# An antibody Fv against Veg protein

The target is the Veg protein of Fructilactobacillus.

Target sequence: MNLPDIKSWIKGHLGSDIKVTEQAGRKRTNEYEGVLSEVFPAVFIVDLESNEQPAQASFTYSKILTEDIEVTFINKD

Starting Fv, with each chain numbered sequentially: VH: EVKLLESGGGLVKPGGSLKLSCTASGIDISKQRMSWVRQIPEKRLEWVASIFIRGRTYYPDSVAGRFTISRDNVRNILYLQMSSLRSEDTALYYCARGLALDYWGQGTLVTVSS VL: DIVMTQAAFSNPVTLGTSASISCRSTKSLLLDDDYTFLYWYLQKPGQSPQLLIYQEDDRESGVPNRFSSSGSGTDFTLRISRVEAEDVGVYYCAQSLELPYTFGGGTKLEIK

This is the structural model for those sequences.
Amino acid sequence: MNLPDIKSWIKGHLGSDIKVTEQAGRKRTNEYEGVLSEVFPAVFIVDLESNEQPAQASFTYSKILTEDIEVTFINKD
Amino acid sequence: EVKLLESGGGLVKPGGSLKLSCTASGIDISKQRMSWVRQIPEKRLEWVASIFIRGRTYYPDSVAGRFTISRDNVRNILYLQMSSLRSEDTALYYCARGLALDYWGQGTLVTVSS
Amino acid sequence: DIVMTQAAFSNPVTLGTSASISCRSTKSLLLDDDYTFLYWYLQKPGQSPQLLIYQEDDRESGVPNRFSSSGSGTDFTLRISRVEAEDVGVYYCAQSLELPYTFGGGTKLEIK
Repeated sequence: MNLPDIKSWIKGHLGSDIKVTEQAGRKRTNEYEGVLSEVFPAVFIVDLESNEQPAQASFTYSKILTEDIEVTFINKD
Repeated sequence: EVKLLESGGGLVKPGGSLKLSCTASGIDISKQRMSWVRQIPEKRLEWVASIFIRGRTYYPDSVAGRFTISRDNVRNILYLQMSSLRSEDTALYYCARGLALDYWGQGTLVTVSS
Repeated sequence: DIVMTQAAFSNPVTLGTSASISCRSTKSLLLDDDYTFLYWYLQKPGQSPQLLIYQEDDRESGVPNRFSSSGSGTDFTLRISRVEAEDVGVYYCAQSLELPYTFGGGTKLEIK
């Protein structure tokens, strides 16, 4: 998949439940689960589940290309 | 293509209530954050409510407990229910889309006056 | 709360010259070294605000390339090269890093 295809794929899931698995070093991963809330030219934004304050995470599309993160859409209408 | 149109503004007495509507076309409001922002003419812009995709709502302290944002996803309409209105709530009220507020309506004027 | 600070007026500018508008935040708007939650809007006379630039330097669709932004996590500058008559209005910066979302007080650009 090239970078334009990745951007188009992510944009098509705006508003969907999303899971992002990020490589965290020492063979560990960080997992982020939330809603894909914005697709900008270089990054996309995930609204994280939060108890009191909304939290957000940002990821570059290039991290999908380099496989530094893996994206899974969990709940499709 | 994207169009947001606010309505429901008017003159109301202090302590009164008013419900604003924002009719949207060209987008699905259930798939993005939606917000209300108000402006006193030639003065600052102030964020007053947001509804997030999963339905959580957020407000600044200035309106918390008095304003309620809601939406009808079938009719694609965003609402702002305002109660216990004060003179400092007098403003032009806009609805706006997304995190970046990249589309704004034309606004609806709320005047709170004795 | 994050306070966004702008001067209320710029000096009037001559058509075709450059203008700069400054904005300062009380907290860094950069998240994870990936995204700066800064936005620039123009409100032309009698109109709603319109998005010009999101993040530090990403122009909204249809915005001329003579508009640009630069800065650090707390100090930002909007630059307008070759100012045109249609650029008249009030320029706002804003942040969406954390609640409450906040706007600068606006800077009015005037043509000589």

All structures and binding outcomes here are computed predictions, not measurements.

## The P54 loop and its neighbouring strands

The first variant carries light-chain S96E + L99F. In the starting design, S96 hydrogen-bonds through its backbone to target Q56, and L99 rests against target P54. The pair yields a binder predicted to grip the target far less firmly, and the starting design remains the incumbent, the best design so far. No reliable binding arrangement emerges. A new charge or a bulky ring may disturb this closely fitted loop, but the two effects cannot be separated.

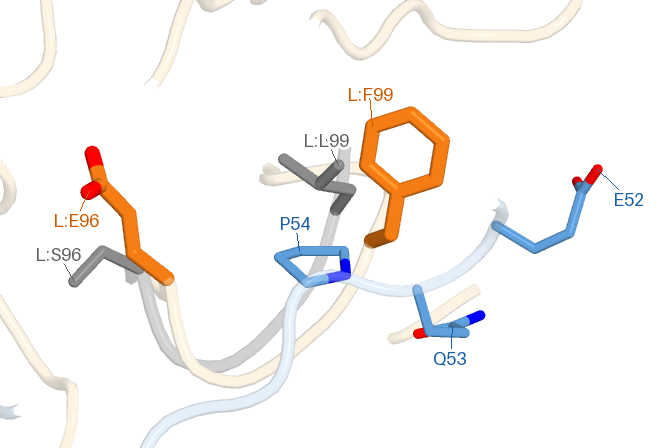
Light-chain S96E + L99F near target E52, Q53 and P54, with old side chains in gray, new ones in orange and target residues in blue. Dashes in these pictures mark polar contacts in a single prediction; some don't hold up in repeat predictions, and the text doesn't count them.

Heavy-chain R33H + Y58F alters an arginine that forms a salt bridge with target D47 and a hydrogen bond with Q56, along with a tyrosine lying against target P54. The predicted effect on binding is a gain, and this variant becomes the incumbent. H33 hydrogen-bonds to target D47 and touches S37, while F58 stays on P54. Heavy-chain R56 gains a hydrogen bond to target S50, although heavy-chain F52 loses touch with D47, and heavy-chain L99 with F40 and I45. A compact polar ring may suit the space beside D47 better than a long arginine, but either change could account for the gain.

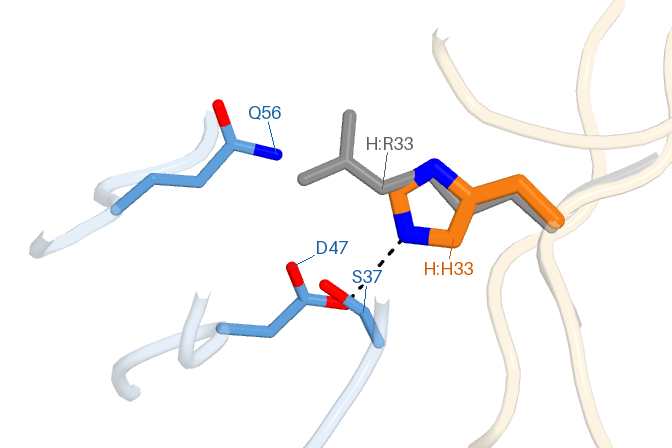
Heavy-chain R33H beside target S37, D47 and Q56.

Light-chain D33S replaces a CDR1 aspartate that has no consistent contact with the target. In the model, it renders the binder less sticky, and it is not kept. The serine makes no lasting contact either, and heavy-chain L99 regains target F40. These contacts do not explain the loss.

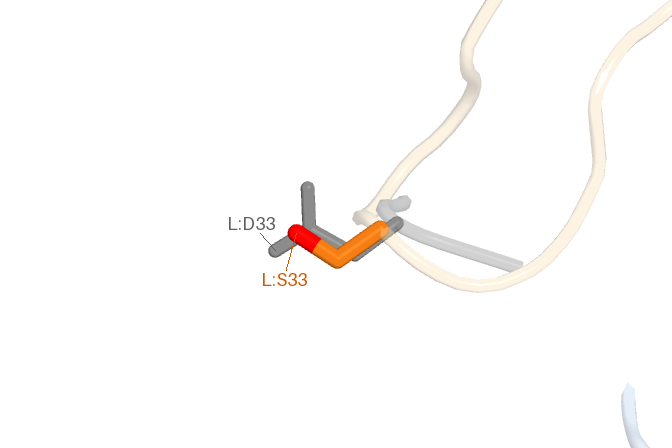
Light-chain D33S, with no target residue close enough to be drawn.

Heavy-chain F58W + light-chain L99V changes two residues that lie against target P54, the leucine also making a backbone hydrogen bond to target Q53. This variant's predicted affinity is higher than the incumbent's, and both changes are carried forward. W58 spreads across target E52, Q53 and P54, while V99 preserves the leucine's contacts. Heavy-chain F52 returns to target D47, and heavy-chain R56 gives up its newly gained bond to S50. The broad indole plausibly covers more of the loop, with the smaller valine leaving it room, though neither change is tested alone.

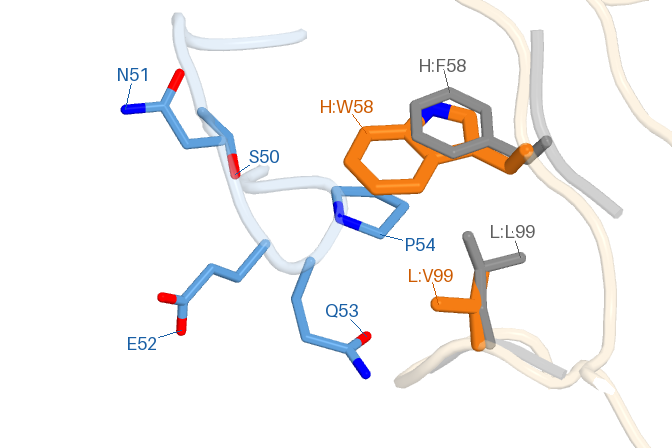
Heavy-chain F58W + light-chain L99V along the target loop from S50 to P54.

## The F40 patch and the V35 strand

Light-chain Y35M replaces a tyrosine that covers the nonpolar target residues F40, V43 and I45. The prediction flags an affinity gain, making this variant the incumbent. Of that patch, M35 touches only F40. Elsewhere, heavy-chain K31 settles against target G15, and heavy-chain D102 comes near the like charge of target E38. A flexible methionine may let the whole Fv seat itself better. The change acts alone, so the gain belongs to it, even though its own footprint is smaller.

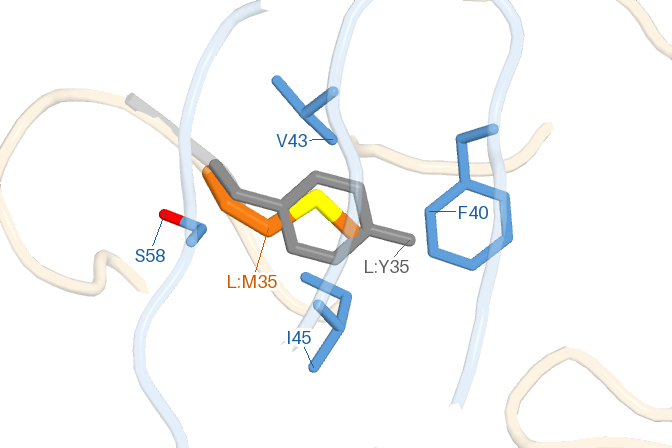
Light-chain Y35M with target F40, V43, I45 and S58.

Heavy-chain G98L + L99I alters CDR3, where G98 grazes target E38 and L99 both leans on E38 and hydrogen-bonds to it through the backbone. Built from the incumbent, this variant is predicted to be much the weaker binder and is dropped. L98 still only grazes E38, while I99 touches E38 and F40 but lacks the backbone bond. Several other shifts look favorable: heavy-chain R97 bonds to the target S37 backbone and forms a salt bridge with E38, light-chain Y39 reaches F40, and heavy-chain D102 leaves E38. Replacing a glycine and adding a β-branched residue may strain the loop enough to outweigh them.

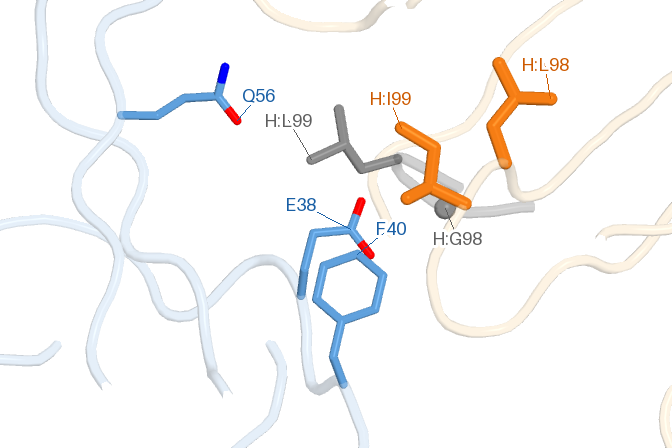
Heavy-chain G98L + L99I near target E38, F40 and Q56.

In heavy-chain I53R + light-chain Y54H, the original isoleucine sits against target G15, V35 and S37, and the framework tyrosine against target F40 and P41. The result is a binder modelled to hold the target far less firmly, so the incumbent stands. The Fv finds no dependable placement. Both changes put more polar groups against largely nonpolar surface, which may cost desolvation without supplying a partner.

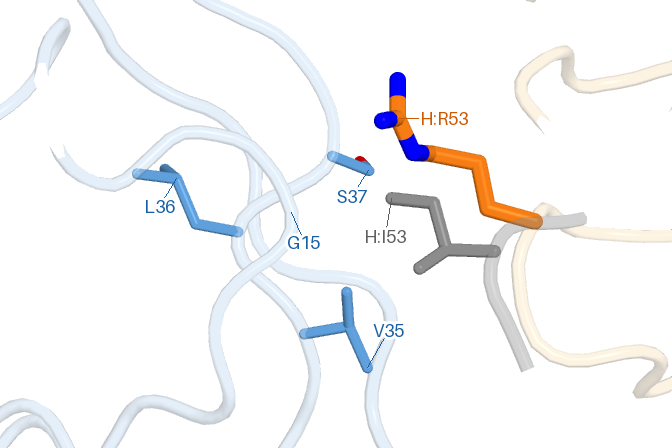
Heavy-chain I53R beside target G15, V35, L36 and S37.

## The S50–P54 loop and the K63 edge

Heavy-chain R56L + W58Q replaces the arginine that hydrogen-bonds to the backbone of target S50 and N51, and the tryptophan that covers E52 through P54. The computed verdict is a large loss, and the pair is discarded. The complex cannot be modelled with confidence. Leucine has no side-chain donor and glutamine no broad ring, so the variant probably gives up both holds on this loop at once.

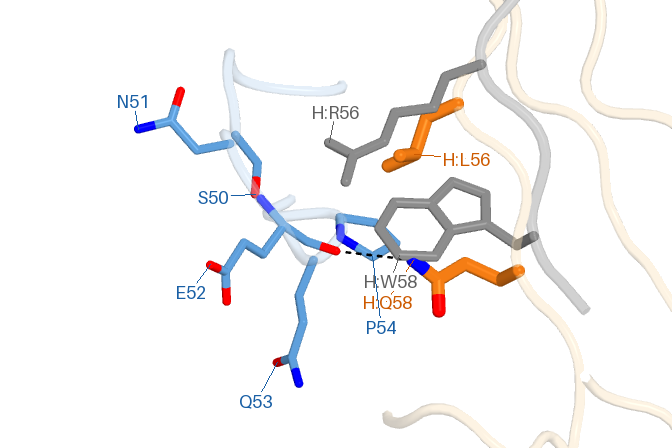
Heavy-chain R56L + W58Q along the target loop from S50 to P54.

Light-chain D33S returns, now on the incumbent bearing W58, V99 and M35, where the aspartate still lacks a lasting target contact. It again makes the binder less sticky in the model and is left out. S33 engages nothing consistently. Light-chain M35 loses target F40, while heavy-chain R56 leans on N51 and heavy-chain L99 on Q56. A loss on both backgrounds suggests an indirect role for the aspartate, perhaps in shaping CDR1 or adding negative charge near target K63.

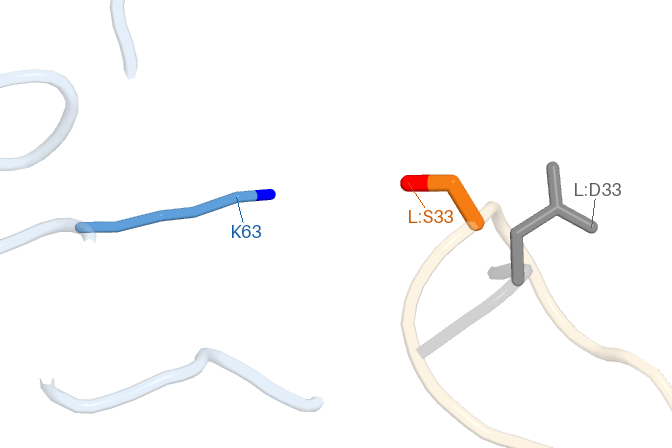
Light-chain D33S with target K63.

Heavy-chain W58Y + light-chain D34A changes the tryptophan on target E52, Q53 and P54, together with an aspartate that touches target T60 and forms a salt bridge with K63. Predicted affinity is far lower than the incumbent's, and neither change is retained. Y58 keeps Q53 and P54 and hydrogen-bonds to S50, but loses E52. A34 touches target S58 in place of T60 and K63. Light-chain L31 and D32 also form hydrogen bonds with S58, and light-chain M35 reaches V43. The new contacts apparently cannot make up for the missing salt bridge, the smaller ring, or both.

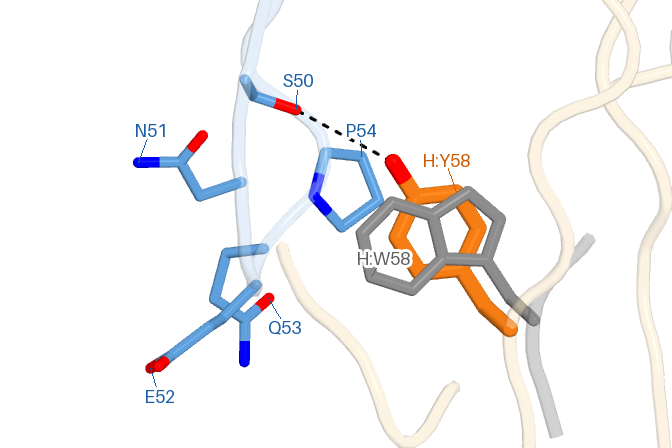
Heavy-chain W58Y along the target loop from S50 to P54.

Heavy-chain H33T + R56M removes the histidine that touches target S37 and bonds to D47, as well as the arginine bonded to the target S50 and N51 backbone. The model signals a large loss of affinity, leaving the incumbent in place. No credible bound structure results. Threonine may be too short to reach D47, and methionine approaches arginine's length without offering its hydrogen-bond donors.

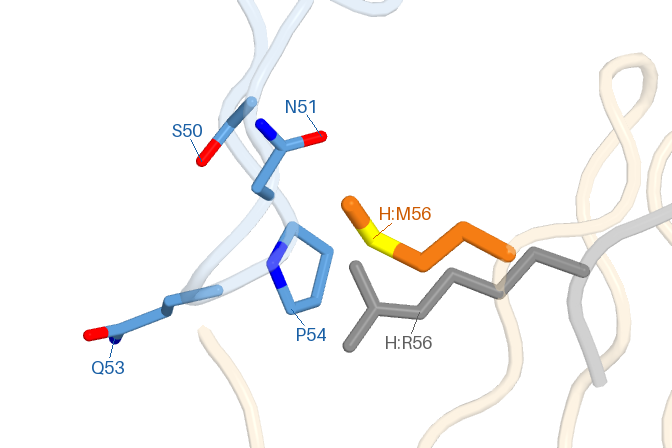
Heavy-chain R56M near target S50, N51, Q53 and P54.

Heavy-chain R56L + light-chain L31S pairs a change at that same arginine with one at a leucine that lightly brushes target Q56, A57 and S58. Against the incumbent, the variant is expected to be a far weaker binder, and it is set aside. L56 only skims target S50, and S31 has no stable contact. Light-chain D34 loses its salt bridge to K63 and light-chain M35 loses F40, although heavy-chain L99 gains Q56. Light-chain L31 may therefore help position CDR1. Every replacement of heavy-chain R56 accompanies a large predicted loss, which suggests that its hydrogen bonds matter, though it is never changed alone.

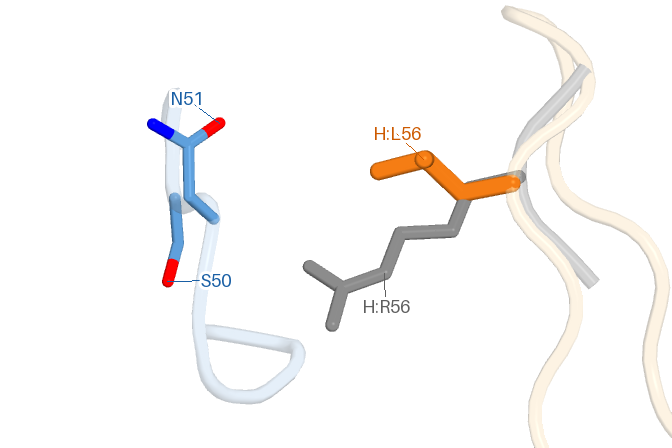
Heavy-chain R56L beside target S50 and N51.

## Nonpolar contacts and their borders

Heavy-chain I53F + light-chain M35L exchanges the isoleucine on target G15, V35 and S37 and the methionine on target F40 for other hydrophobic residues. This yields a much looser predicted grip, and the incumbent is unchanged. The model offers no trustworthy docking arrangement. Hydrophobicity alone seems insufficient: a phenyl ring may crowd the isoleucine's site, or branched leucine may fit less readily than methionine.

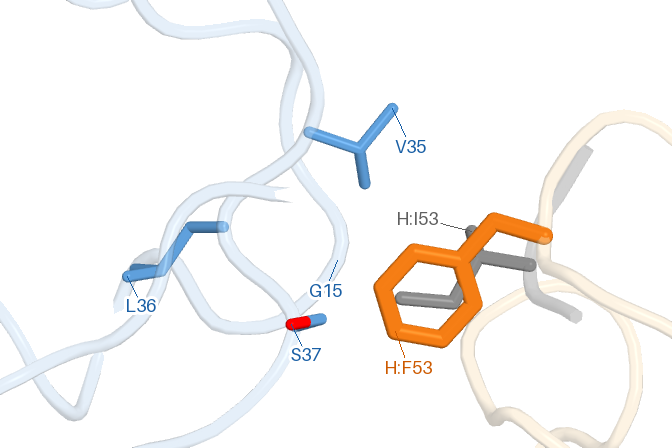
Heavy-chain I53F beside target G15, V35, L36 and S37.

Heavy-chain G98K + light-chain F37Y alters the glycine that grazes target E38 and a phenylalanine now in only faint contact with target I45 and Q56. The predicted result is a large loss of binding, so the pair goes no further. No convincing complex forms, although lysine might seem a natural partner for E38. As with G98L, a side chain here may crowd or reshape CDR3, but the added tyrosine hydroxyl could also be responsible.

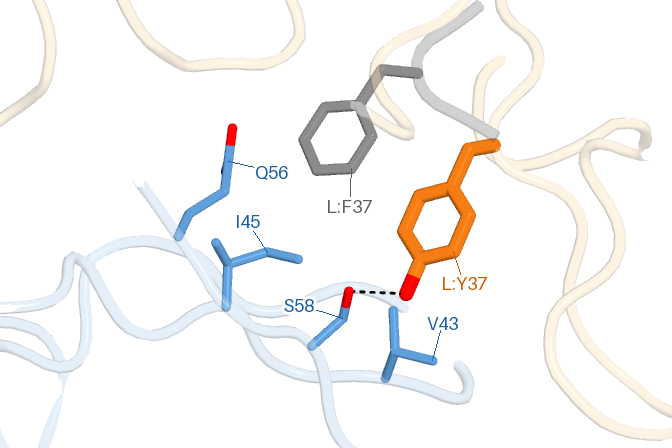
Light-chain F37Y with target V43, I45, Q56 and S58.

Light-chain E56G removes a CDR2 side chain that has no regular contact with the target. It leaves the modelled binder about as sticky as before and is not adopted. The glycine makes no steady contact either, consistent with a position that contributes little to recognition.

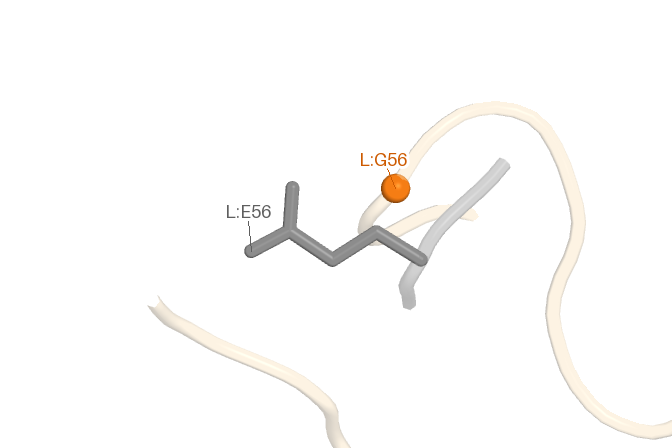
Light-chain E56G, with no target residue near enough to be shown.

Heavy-chain K31A + light-chain Y54M changes the lysine against target G15 and the tyrosine against target F40 and P41. Computed affinity is about the same as that of the incumbent, which stays. A31 just brushes target L14 and G15, M54 retains F40 and P41, and light-chain D58 also meets P41. Unless the two effects cancel, the lysine contributes little, and nonpolar coverage of F40 and P41 does not require an aromatic ring.

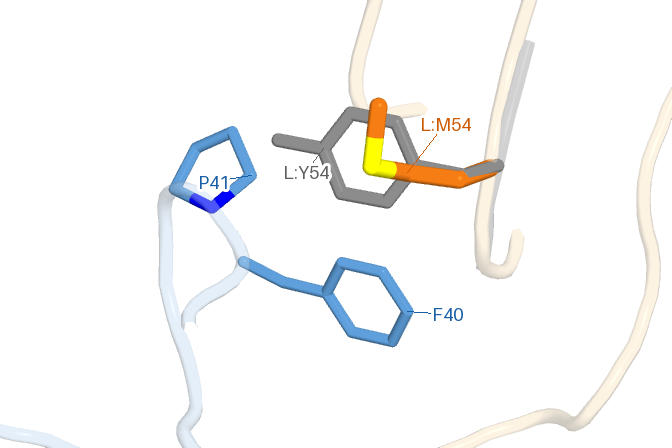
Light-chain Y54M against target F40 and P41.

Light-chain E98D + V99M replaces a glutamate that skims target Q53 and the valine that touches P54 and bonds to Q53 through its backbone. The prediction points to a large affinity loss, and the changes are not carried forward. D98 has no lasting contact, and M99 keeps P54 but loses the backbone bond. Heavy-chain R56 also loses its bond to target N51, while heavy-chain K31 leaves G15 and heavy-chain D102 moves away from E38. The longer methionine, the shorter aspartate, or both may shift the Fv against the loop.

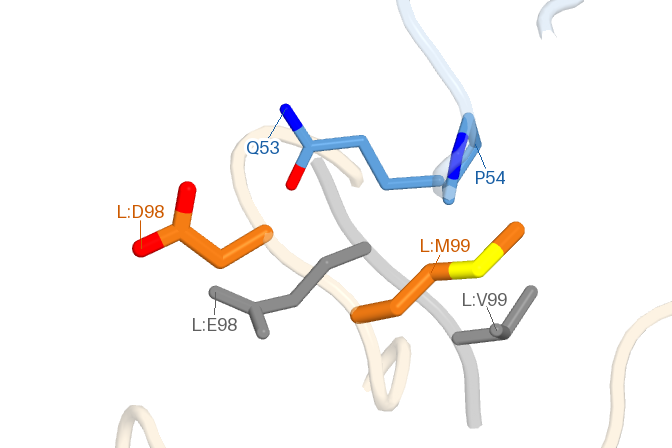
Light-chain E98D + V99M beside target Q53 and P54.

## The interface as a whole

The best design overall carries heavy-chain R33H + Y58W and light-chain Y35M + L99V. Its interface is modelled with confidence, and it is predicted to bind far better than the starting design.

Final sequence: VH: EVKLLESGGGLVKPGGSLKLSCTASGIDISKQHMSWVRQIPEKRLEWVASIFIRGRTWYPDSVAGRFTISRDNVRNILYLQMSSLRSEDTALYYCARGLALDYWGQGTLVTVSS VL: DIVMTQAAFSNPVTLGTSASISCRSTKSLLLDDDMTFLYWYLQKPGQSPQLLIYQEDDRESGVPNRFSSSGSGTDFTLRISRVEAEDVGVYYCAQSLEVPYTFGGGTKLEIK

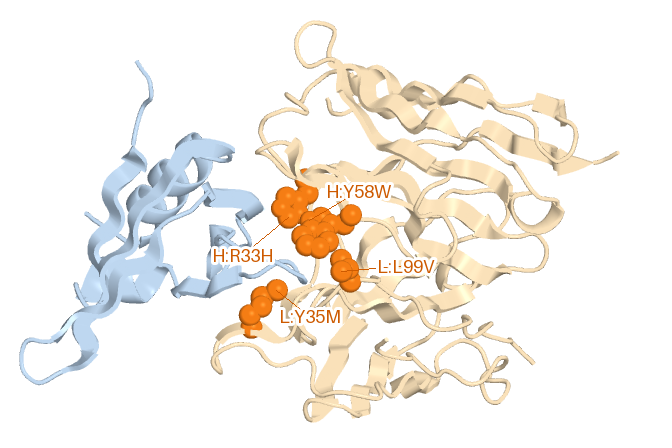
The final complex, with the target in pale blue, the binder in pale orange and side chains that differ from the start as orange spheres.

The predictions favor a binder that holds the target's S50–P54 loop with complementary chemistries: a hydrogen-bond donor at heavy-chain R56, a broad aromatic ring at heavy-chain W58, and a compact aliphatic residue at light-chain V99. On the neighbouring strands, they favor heavy-chain H33 and F52 at target D47, and the branched heavy-chain I53 against G15, V35 and S37. Heavy-chain R54, never varied, adds salt bridges to target D17 and E49.

Around target F40, the models favor nonpolar cover from heavy-chain A100, a flexible methionine at light-chain 35, and tyrosine or apparently methionine at light-chain 54. They also favor keeping light-chain D34 opposite target K63, and light-chain D33 despite its lack of direct contact.

The predictions argue against stripping the donor from heavy-chain 56, enlarging heavy-chain G98 or I53, and placing phenylalanine or methionine at light-chain 99, although each of these warnings comes from paired changes. Throughout, they favor well-fitted side chains and preserved backbone hydrogen bonds over simply adding contacts.